Antibody Fv designs against zebrafish Ribonuclease-like 3

The target is Ribonuclease-like 3 from Danio rerio: QPAEIRRRYEHFLTQHVYGGITEQTCDRVMRQRRITRFPTGNDCKEVNTFIQANGNHVRTVCTGGGTRQTDNRDLYMSNNQFTVITCTLRSGERHPNCRYRGKESSRKIVVACEGEWPTHYEKGVIV

The starting Fv and first template, numbered sequentially along each chain, is: VH: QVQLVQSGAEVKKPGASVKVSCKAFGYTFTRHYIHWVRQAPGQGLEWVGWIDPGTGETNYAQKFQGRVTMTRDTSISTAYMELSRLRSDDTAVYYCARLSQIAFALDIWGQGTMVTVSS VL: DIQMTQSPSSVSASVGDRVTIACRASESISEALNWYQQRPGKAPQLLIYAANSLHSGVPSRFSGSGSGTDFTLTINSLQPEDFATYYCQQDFSESLTFGGGTKLEIK

Folding the sequences together gives this model.
């Protein structure tokens, strides 16, 4: 794969994918992955969703396990639900002092695909 | 290429201190936690602690509280572990390892530093 | 601290065999479990993270499974280079712990 797509895919994995994520581990994962509002800043991110799955399972949304949405952004909605953990900021303003509440839910996920590679998490869809 | 290079072997007497260095190459040093793990001869792996090079924050295993200090110098991309009041059962290979943000696991390890404590 | 118990402590097997190594956590750790391989005289290397995800460059004959307290590393069709000691490690808490290791000896 082109190096630029690989970089965007790896960023997507860092931001949104971890099989070991739980409601209780939001603070640690957000902190140790250094997930902030902007890549170059330390402002706490308000909300971040993690997909509780391995990366290859998430990739299937771009390779037949998802349905292309009708807009022009190459967005695919997963055919099946994924367990997600939504980490929502509860206190703090700047890394590393951001504190989160985690909430587990089951959702279809919508991702942007560049070929077979998810590169952006758009949103979860409650069915 | 991504690697961690550690300082050379040390021989120390009981009661002394040792400071092991771990220099990072090929990635942004301040964005990945550094863990220290030791292995006594013929034994398994034992976690010593971690440092966040970006903030200087540390977390030590309870066994080493009060004897270990982890620091870093971001200008030379180097982490340090200092262990004081050495005793013979501190004889071990000491590894530094990087926390992968994707894997959330230790994906790059230094070559290890043998520390021998004997009279 | 979360205690990690590995079994067996050692195993001898032949090239081509299927080998299974178990790891048990003293409390539920969800899927926050990693596996490392350590060849004699070398630093450990990451094999599997988050219970079942293969690290980049790891041969597909390695697989991991489990959730909660019981985890398994499986090597299908054992190769000579798989002679090593294998460690599990929990990543659920800030205080990391390793299993005692399983030494795999190739006949």
């Amino acid at each position: 794969q082109p190096a630029e797509i690989r970089r965007r895919y790896e960023h997507f994995l860092t931001q949104h994918v971890y099989g070991g994520i739980t409601e209780q581990t939001c603070d640690r994962v957000m902190r140790q992955r250094r997930i902030t509002r902007f890549p170059t800043g330390n402002d706490c991110k308000e909300v971040n969703t993690f997909i509780q799955a391995n990366g290859n399972h998430v990739r299937t949304v771009c390779t037949g396990g998802g349905t292309r949405q009708t807009d022009n952004r190459d967005l695919y909605m997963s055919n099946n639900q994924f367990t997600v953990i939504t980490c929502t900021l509860r206190s703090g303003e700047r890394h590393p002092n951001c504190r989160y509440r985690g909430k587990e839910s089951s959702r279809k996920i919508v991702v942007a695909c560049e070929g077979e590679w998810p590169t952006h998490y758009e949103k979860g869809v409650i069915v | 290429q991504v690697q961690l290079v550690q300082s050379g072997a040390e021989v120390k007497k009981p009661g002394a201190s040792v400071k092991v260095s771990c220099k990072a190459f090929g990635y942004t040093f301040t964005r990945h936690y550094i863990h220290w793990v030791r292995q006594a001869p013929g034994q398994g792996l034992e976690w010593v602690g971690w440092i966040d090079p970006g903030t200087g924050e540390t977390n030590y295993a309870q066994k080493f509280q009060g004897r270990v200090t982890m620091t870093r110098d971001t200008s030379i991309s180097t982490a340090y572990m200092e262990l004081s009041r050495l005793r013979s059962d501190d004889t071990a290979v000491y590894y530094c390892a990087r926390l992968s943000q994707i894997a959330f696991a230790l994906d790059i390890w230094g070559q290890g530093t043998m520390v021998t404590v004997s009279s | 601290d979360i205690q990690m118990t590995q079994s067996p402590s050692s195993v001898s097997a032949s090239v081509g065999d299927r080998v299974t190594i178990a790891c048990r956590a003293s409390e539920s750790i969800s899927e926050a479990l990693n596996w490392y391989q350590q060849r004699p005289g070398k630093a450990p290397q990451l094999l599997i993270y988050a219970a079942n995800s293969l690290h980049s460059g790891v041969p597909s004959r390695f697989s991991g499974s489990g959730s909660g307290t019981d985890f398994t590393l499986t090597i299908n069709s054992l190769q000579p280079e798989d002679f090593a000691t294998y460690y599990c490690q929990q990543d659920f808490s800030e205080s990391l712990t390793f299993g005692g290791g399983t030494k795999l000896e190739i006949k």

Every structure and binding effect described here is predicted by computation, not measured.

Predicted binding with VH R31E and VL F92E holds about level. The VH change removes a positive charge beside target Arg34, but the glutamate hardly reaches that arginine. VL Glu92 keeps the backbone hydrogen bond to target Arg28 while losing the ring's contact with target Thr22 and Thr25, and contacts with target Arg31, Asn54 and Pro96 drop out elsewhere. Relief of repulsion may offset these losses. The template is unchanged.

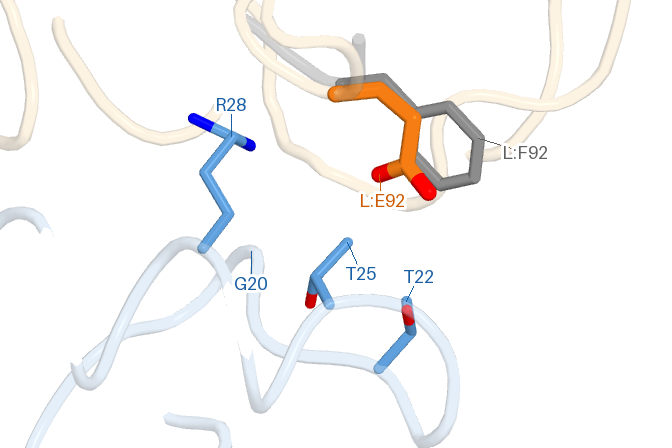
VL F92E near target Thr22, Thr25 and Arg28, with the old side chain gray, the new one orange and target residues blue. Here and below, any dashes link polar atoms that lie close in one sampled model; the text follows the consensus of the predictions, so the two can differ.

VH D52Y with VL D91Y is expected to weaken binding greatly. In the template, VH Asp52 forms a salt bridge with target Arg34, while VL Asp91 pairs with target Arg28 and hydrogen-bonds to target Tyr18. The variant cannot be placed reliably on the target, perhaps because bulky neutral rings fit poorly where small acids meet arginines. Neither change is kept.

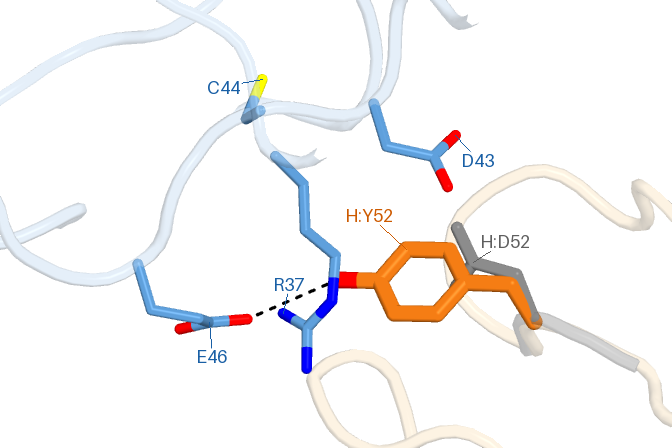
VH D52Y with target Arg37, Asp43, Cys44 and Glu46, the old binder overlaid on the new pose.

According to the structural model, VH R31E with VL N52D decreases binding. Locally both look useful: VH Glu31 gains a backbone hydrogen bond to target Arg34, and VL Asp52 bonds to target Asn56 as well as Asn54. However, VH Gln101 and Ile102 in CDR-H3 lose hydrogen bonds to target Arg33, which may cost more than the new contacts repay. The template stays.

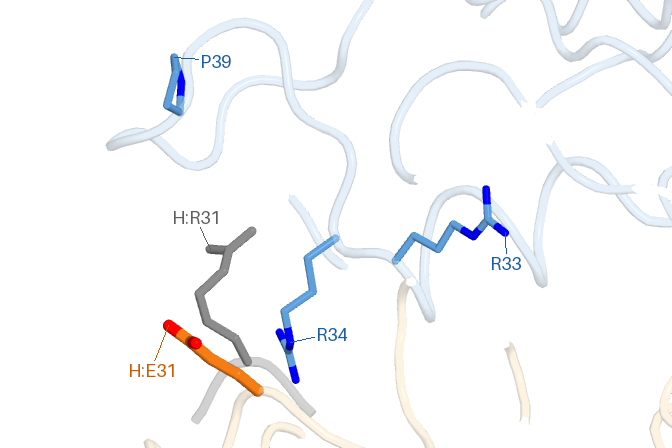
VH R31E beside target Arg33, Arg34 and Pro39.

If VL A50I and VL D91W are introduced, binding is predicted to weaken sharply. VL Ala50 and Asp91 both touch target Tyr18, and the aspartate also pairs with target Arg28. No dependable binding arrangement emerges for the variant. Crowding around the tyrosine is a plausible cause, though neither larger side chain can be blamed alone. Both are dropped.

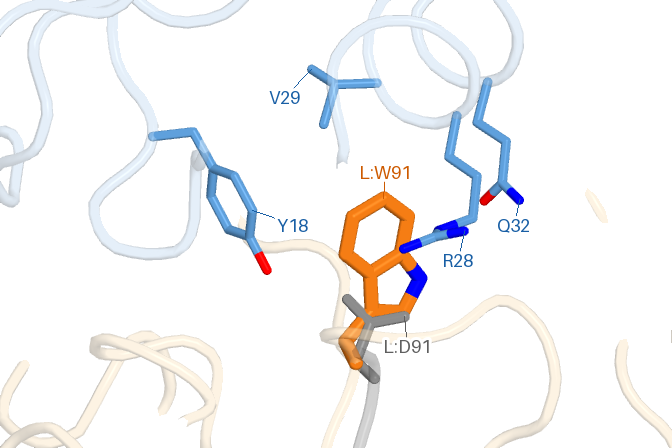
VL D91W among target Tyr18, Arg28, Val29 and Gln32.

The variant with VH Q101L and VL N52D is, by prediction, probably less able to bind. VH Leu101 rests against target Thr14 and keeps its backbone bond to target Arg33, but cannot reproduce glutamine's side-chain bond to that residue's backbone. VL Asp52 bonds to target Asn54 as the asparagine does, while VL Phe92 loses its backbone bond to target Arg28. The lost hydrogen bonds may tip the balance, and the template is retained.

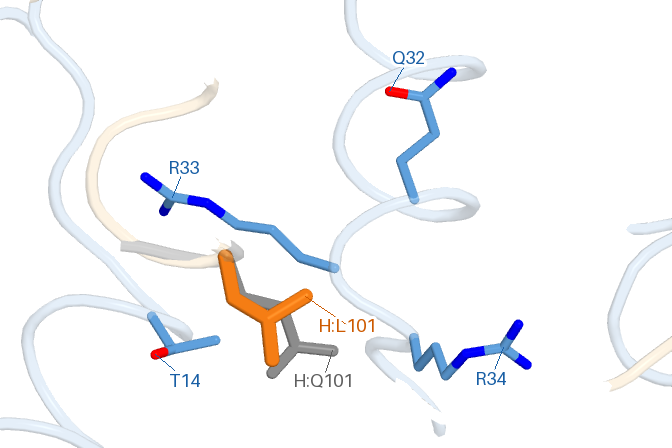
VH Q101L with target Thr14, Gln32, Arg33 and Arg34.

Modelled binding with VH R31E and VL E94D improves. VL Glu94 lies against target Arg28 and forms a salt bridge with target Arg31; the shorter aspartate pairs with both arginines and hydrogen-bonds to target Gln32. VH Glu31 makes little contact but removes the like charge near target Arg34, and VL Ser53 picks up a bond to target Asn54. A better charge match to this arginine-rich stretch likely helps. Both changes enter the template.

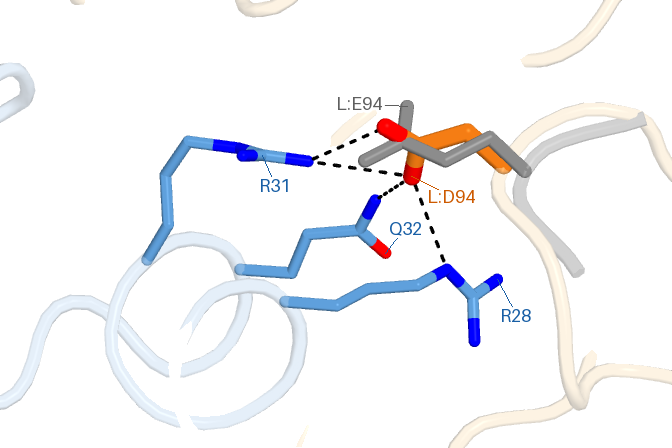
VL E94D beside target Arg28, Arg31 and Gln32.

VL A50H with VL S93E is expected to weaken binding substantially. The histidine lies against target Tyr18 as the alanine does, and VL position 93 only grazes target Arg28 either way. Elsewhere VL Asp91 gains a bond to target Tyr18, but VH Asp52 loses its salt bridge to target Arg34, and contacts with target Gln32 and Asn54 are lost. The Fv may have shifted, since the local contacts do not explain the drop. Neither change is carried forward.

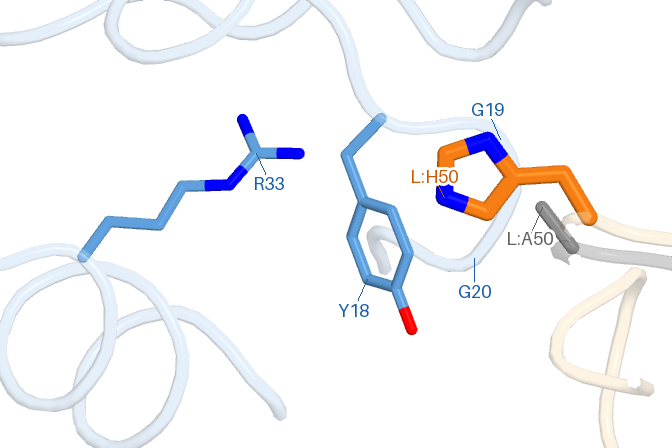
VL A50H with target Tyr18, Gly19, Gly20 and Arg33.

According to the model, VH I102W with VH A103V greatly decreases binding. VH Ile102 fits against target Glu10 and Leu13 on a helix and makes a backbone bond to target Arg33, while VH Ala103 just brushes target Tyr18. The variant's placement is too uncertain to assign contacts. This part of CDR-H3 may lack room for the combined bulk, and the template stands.

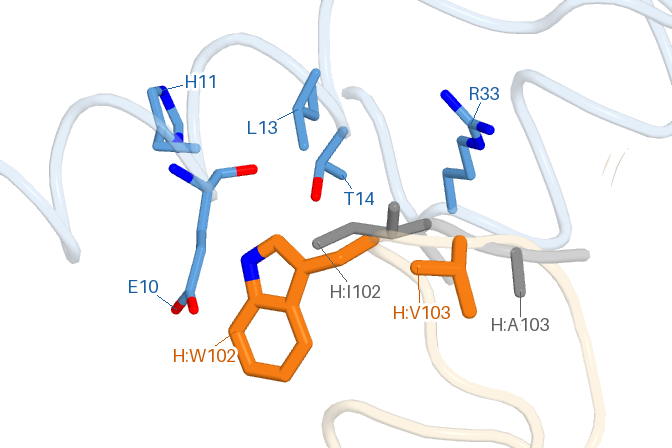
VH I102W and A103V near target Glu10, Leu13, Thr14 and Arg33.

If VH Q101L and VL F92L are introduced, binding is predicted to improve. VH Leu101 again trades a side-chain hydrogen bond for contact with target Thr14, keeping its backbone bond to target Arg33. VL Leu92 still touches target Thr25 but no longer Thr22, and VL Asn52 loses its bond to target Asn54. These contacts do not readily account for the gain. Q101L fares differently here than earlier, so its partner change or the updated template may matter. Both leucines join the template.

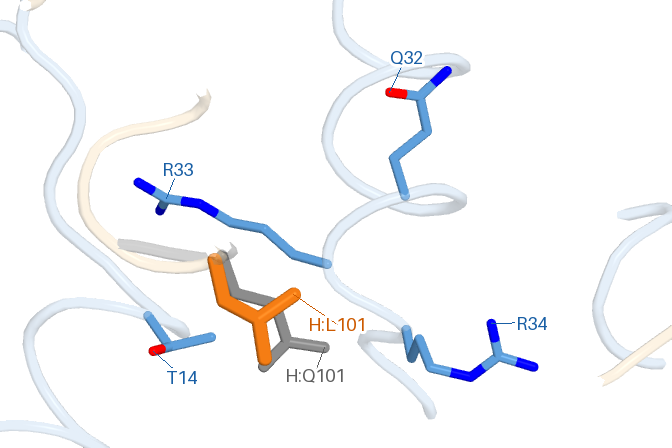
VH Q101L alongside target Thr14, Gln32, Arg33 and Arg34.

The variant with VH Y33Q and VH L101Y is computed to be far less able to bind. It removes a tyrosine that hydrogen-bonds to target Arg31 and lies against target Gln32, and puts a larger ring where leucine meets target Thr14. No trustworthy complex results, so lost packing at one site and crowding at the other remain conjectures. The template is unchanged.

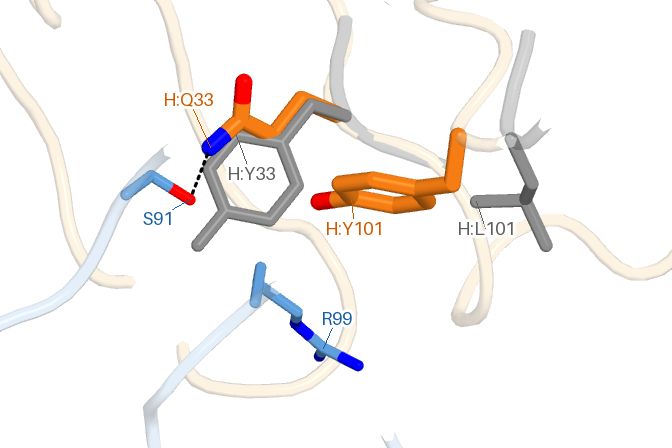
VH L101Y and Y33Q with target Ser91 and Arg99, the old binder overlaid on the new pose.

Predicted binding with VH Y33N and VL A32S worsens greatly. VH Asn33 bonds to target Arg34 in place of the tyrosine's contacts with target Arg31 and Gln32. VL Ser32 bonds to the backbone of target Gly20, which alanine scarcely reaches. Although further hydrogen bonds appear, VH Leu101 and VL Leu92 come away from target Thr14 and Thr25, and VL Asp91 loses its salt bridge to target Arg28. The tyrosine ring may help seat the whole Fv. Both changes are discarded.

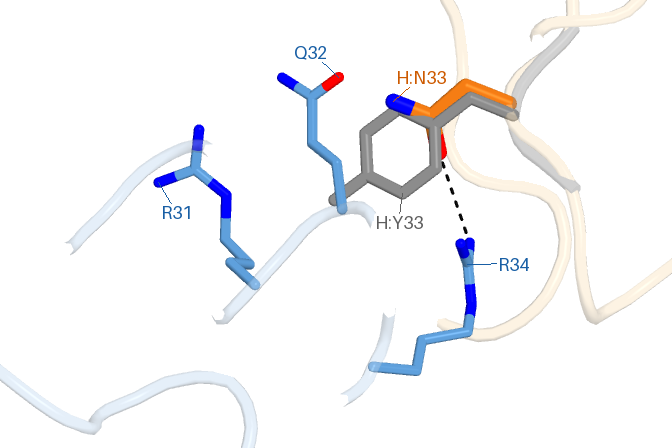
VH Y33N beside target Arg31, Gln32 and Arg34.

VL D91E with VL L92F is expected to weaken binding severely. VL Glu91 keeps the salt bridge to target Arg28 and adds contact with target Tyr18, while VL Phe92 stays on target Thr25 and adds a backbone bond to that arginine. Farther away, VH Leu99, VH Leu101 and VL Ala50 lose their packing against target Gln32, Thr14 and Gly19, respectively. The larger pair may gain local contacts at the expense of overall fit. The template stays.

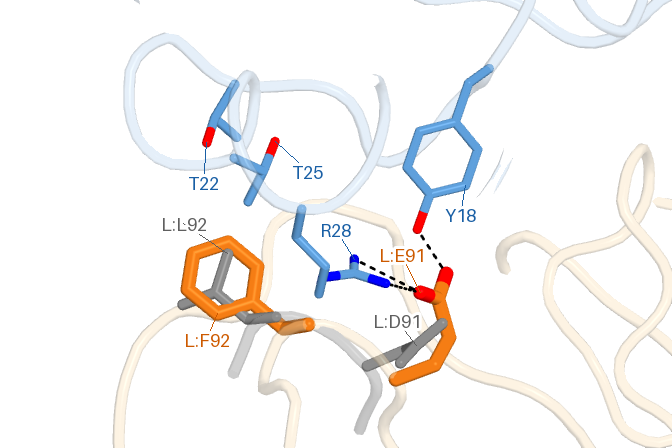
VL D91E and L92F with target Tyr18, Thr22, Thr25 and Arg28.

According to the model, VL N52D with VL D91Q slightly increases binding. VL Asp52 makes a backbone hydrogen bond to target Asn54, which the template's asparagine only skims. VL Gln91 gives up the salt bridge to target Arg28 but keeps the backbone bond. VL Leu92 also bonds to that arginine and VH Leu101 settles against target Arg33, though VH Leu99 leaves target Gln32. The charge at VL 91 may be dispensable because VL Asp94 already pairs with target Arg28. This design becomes the template.

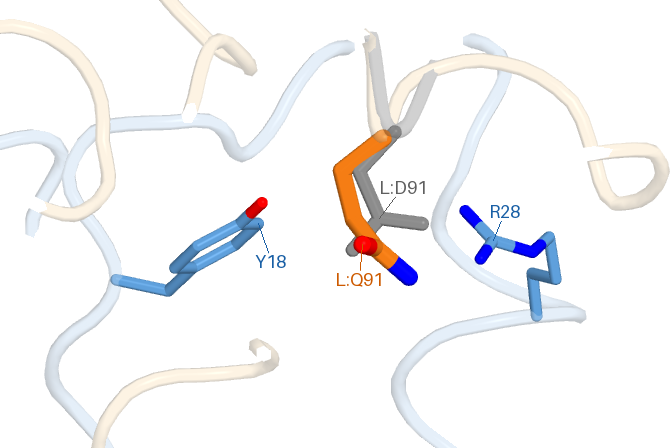
VL D91Q beside target Tyr18 and Arg28.

If VL L92F and VL D94E are introduced, restoring the starting residues there, binding is predicted to weaken. The phenylalanine makes the same contacts as leucine. VL Glu94 keeps the salt bridge to target Arg31 but loses the one to target Arg28 and the hydrogen bond to target Gln32. This suggests that the shorter acid fits better, although it is not tested alone. Neither change is kept.

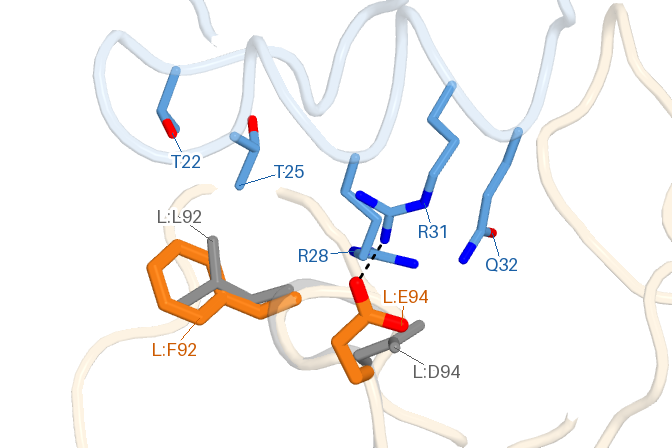
VL D94E and L92F with target Thr25, Arg28, Arg31 and Gln32.

The best design carries VH R31E and Q101L with VL N52D, D91Q, F92L and E94D, and is predicted to bind far better than the starting Fv: VH: QVQLVQSGAEVKKPGASVKVSCKAFGYTFTEHYIHWVRQAPGQGLEWVGWIDPGTGETNYAQKFQGRVTMTRDTSISTAYMELSRLRSDDTAVYYCARLSLIAFALDIWGQGTMVTVSS VL: DIQMTQSPSSVSASVGDRVTIACRASESISEALNWYQQRPGKAPQLLIYAADSLHSGVPSRFSGSGSGTDFTLTINSLQPEDFATYYCQQQLSDSLTFGGGTKLEIK

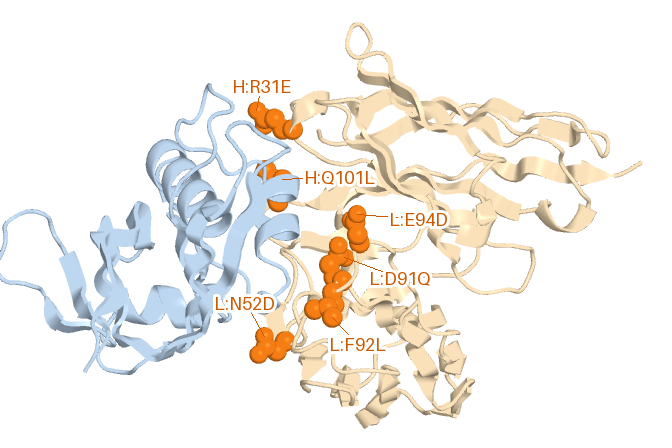
The final complex, with the target pale blue, the binder pale orange and side chains that differ from the start as orange spheres.

The predictions favor a binder that meets the target's arginine-rich stretch with short, well-placed acids: VL Asp94 for target Arg28 and Arg31, and VH Asp52 for target Arg34, with no positive charge at nearby VH 31. CDR-H3 supplies the hydrophobic core. VH Phe104 sits among target Tyr18, Arg28, Val29, Gln32 and Arg33, while aliphatic VH Leu101 and Ile102 cover target Glu10, Leu13 and Thr14 and hold target Arg33 through their backbones. Around this core, the favored set is tyrosine at VH 33, threonine at VH 55 against target Pro96, a small alanine at VL 50, polar VL Asp52 and Ser53 toward target Asn54, and VL Gln91 and Leu92 with backbone bonds to target Arg28.

The predictions disfavor designs with aromatic residues or glutamate at VL 91, larger residues at VL 50, added rings at VH 52, 101 or 102, or amides in place of VH Tyr33. All changes come in pairs, so these single-position preferences are inferences. Extra acids or hydrogen bonds are not expected to help when the rest of the interface loosens to accommodate them.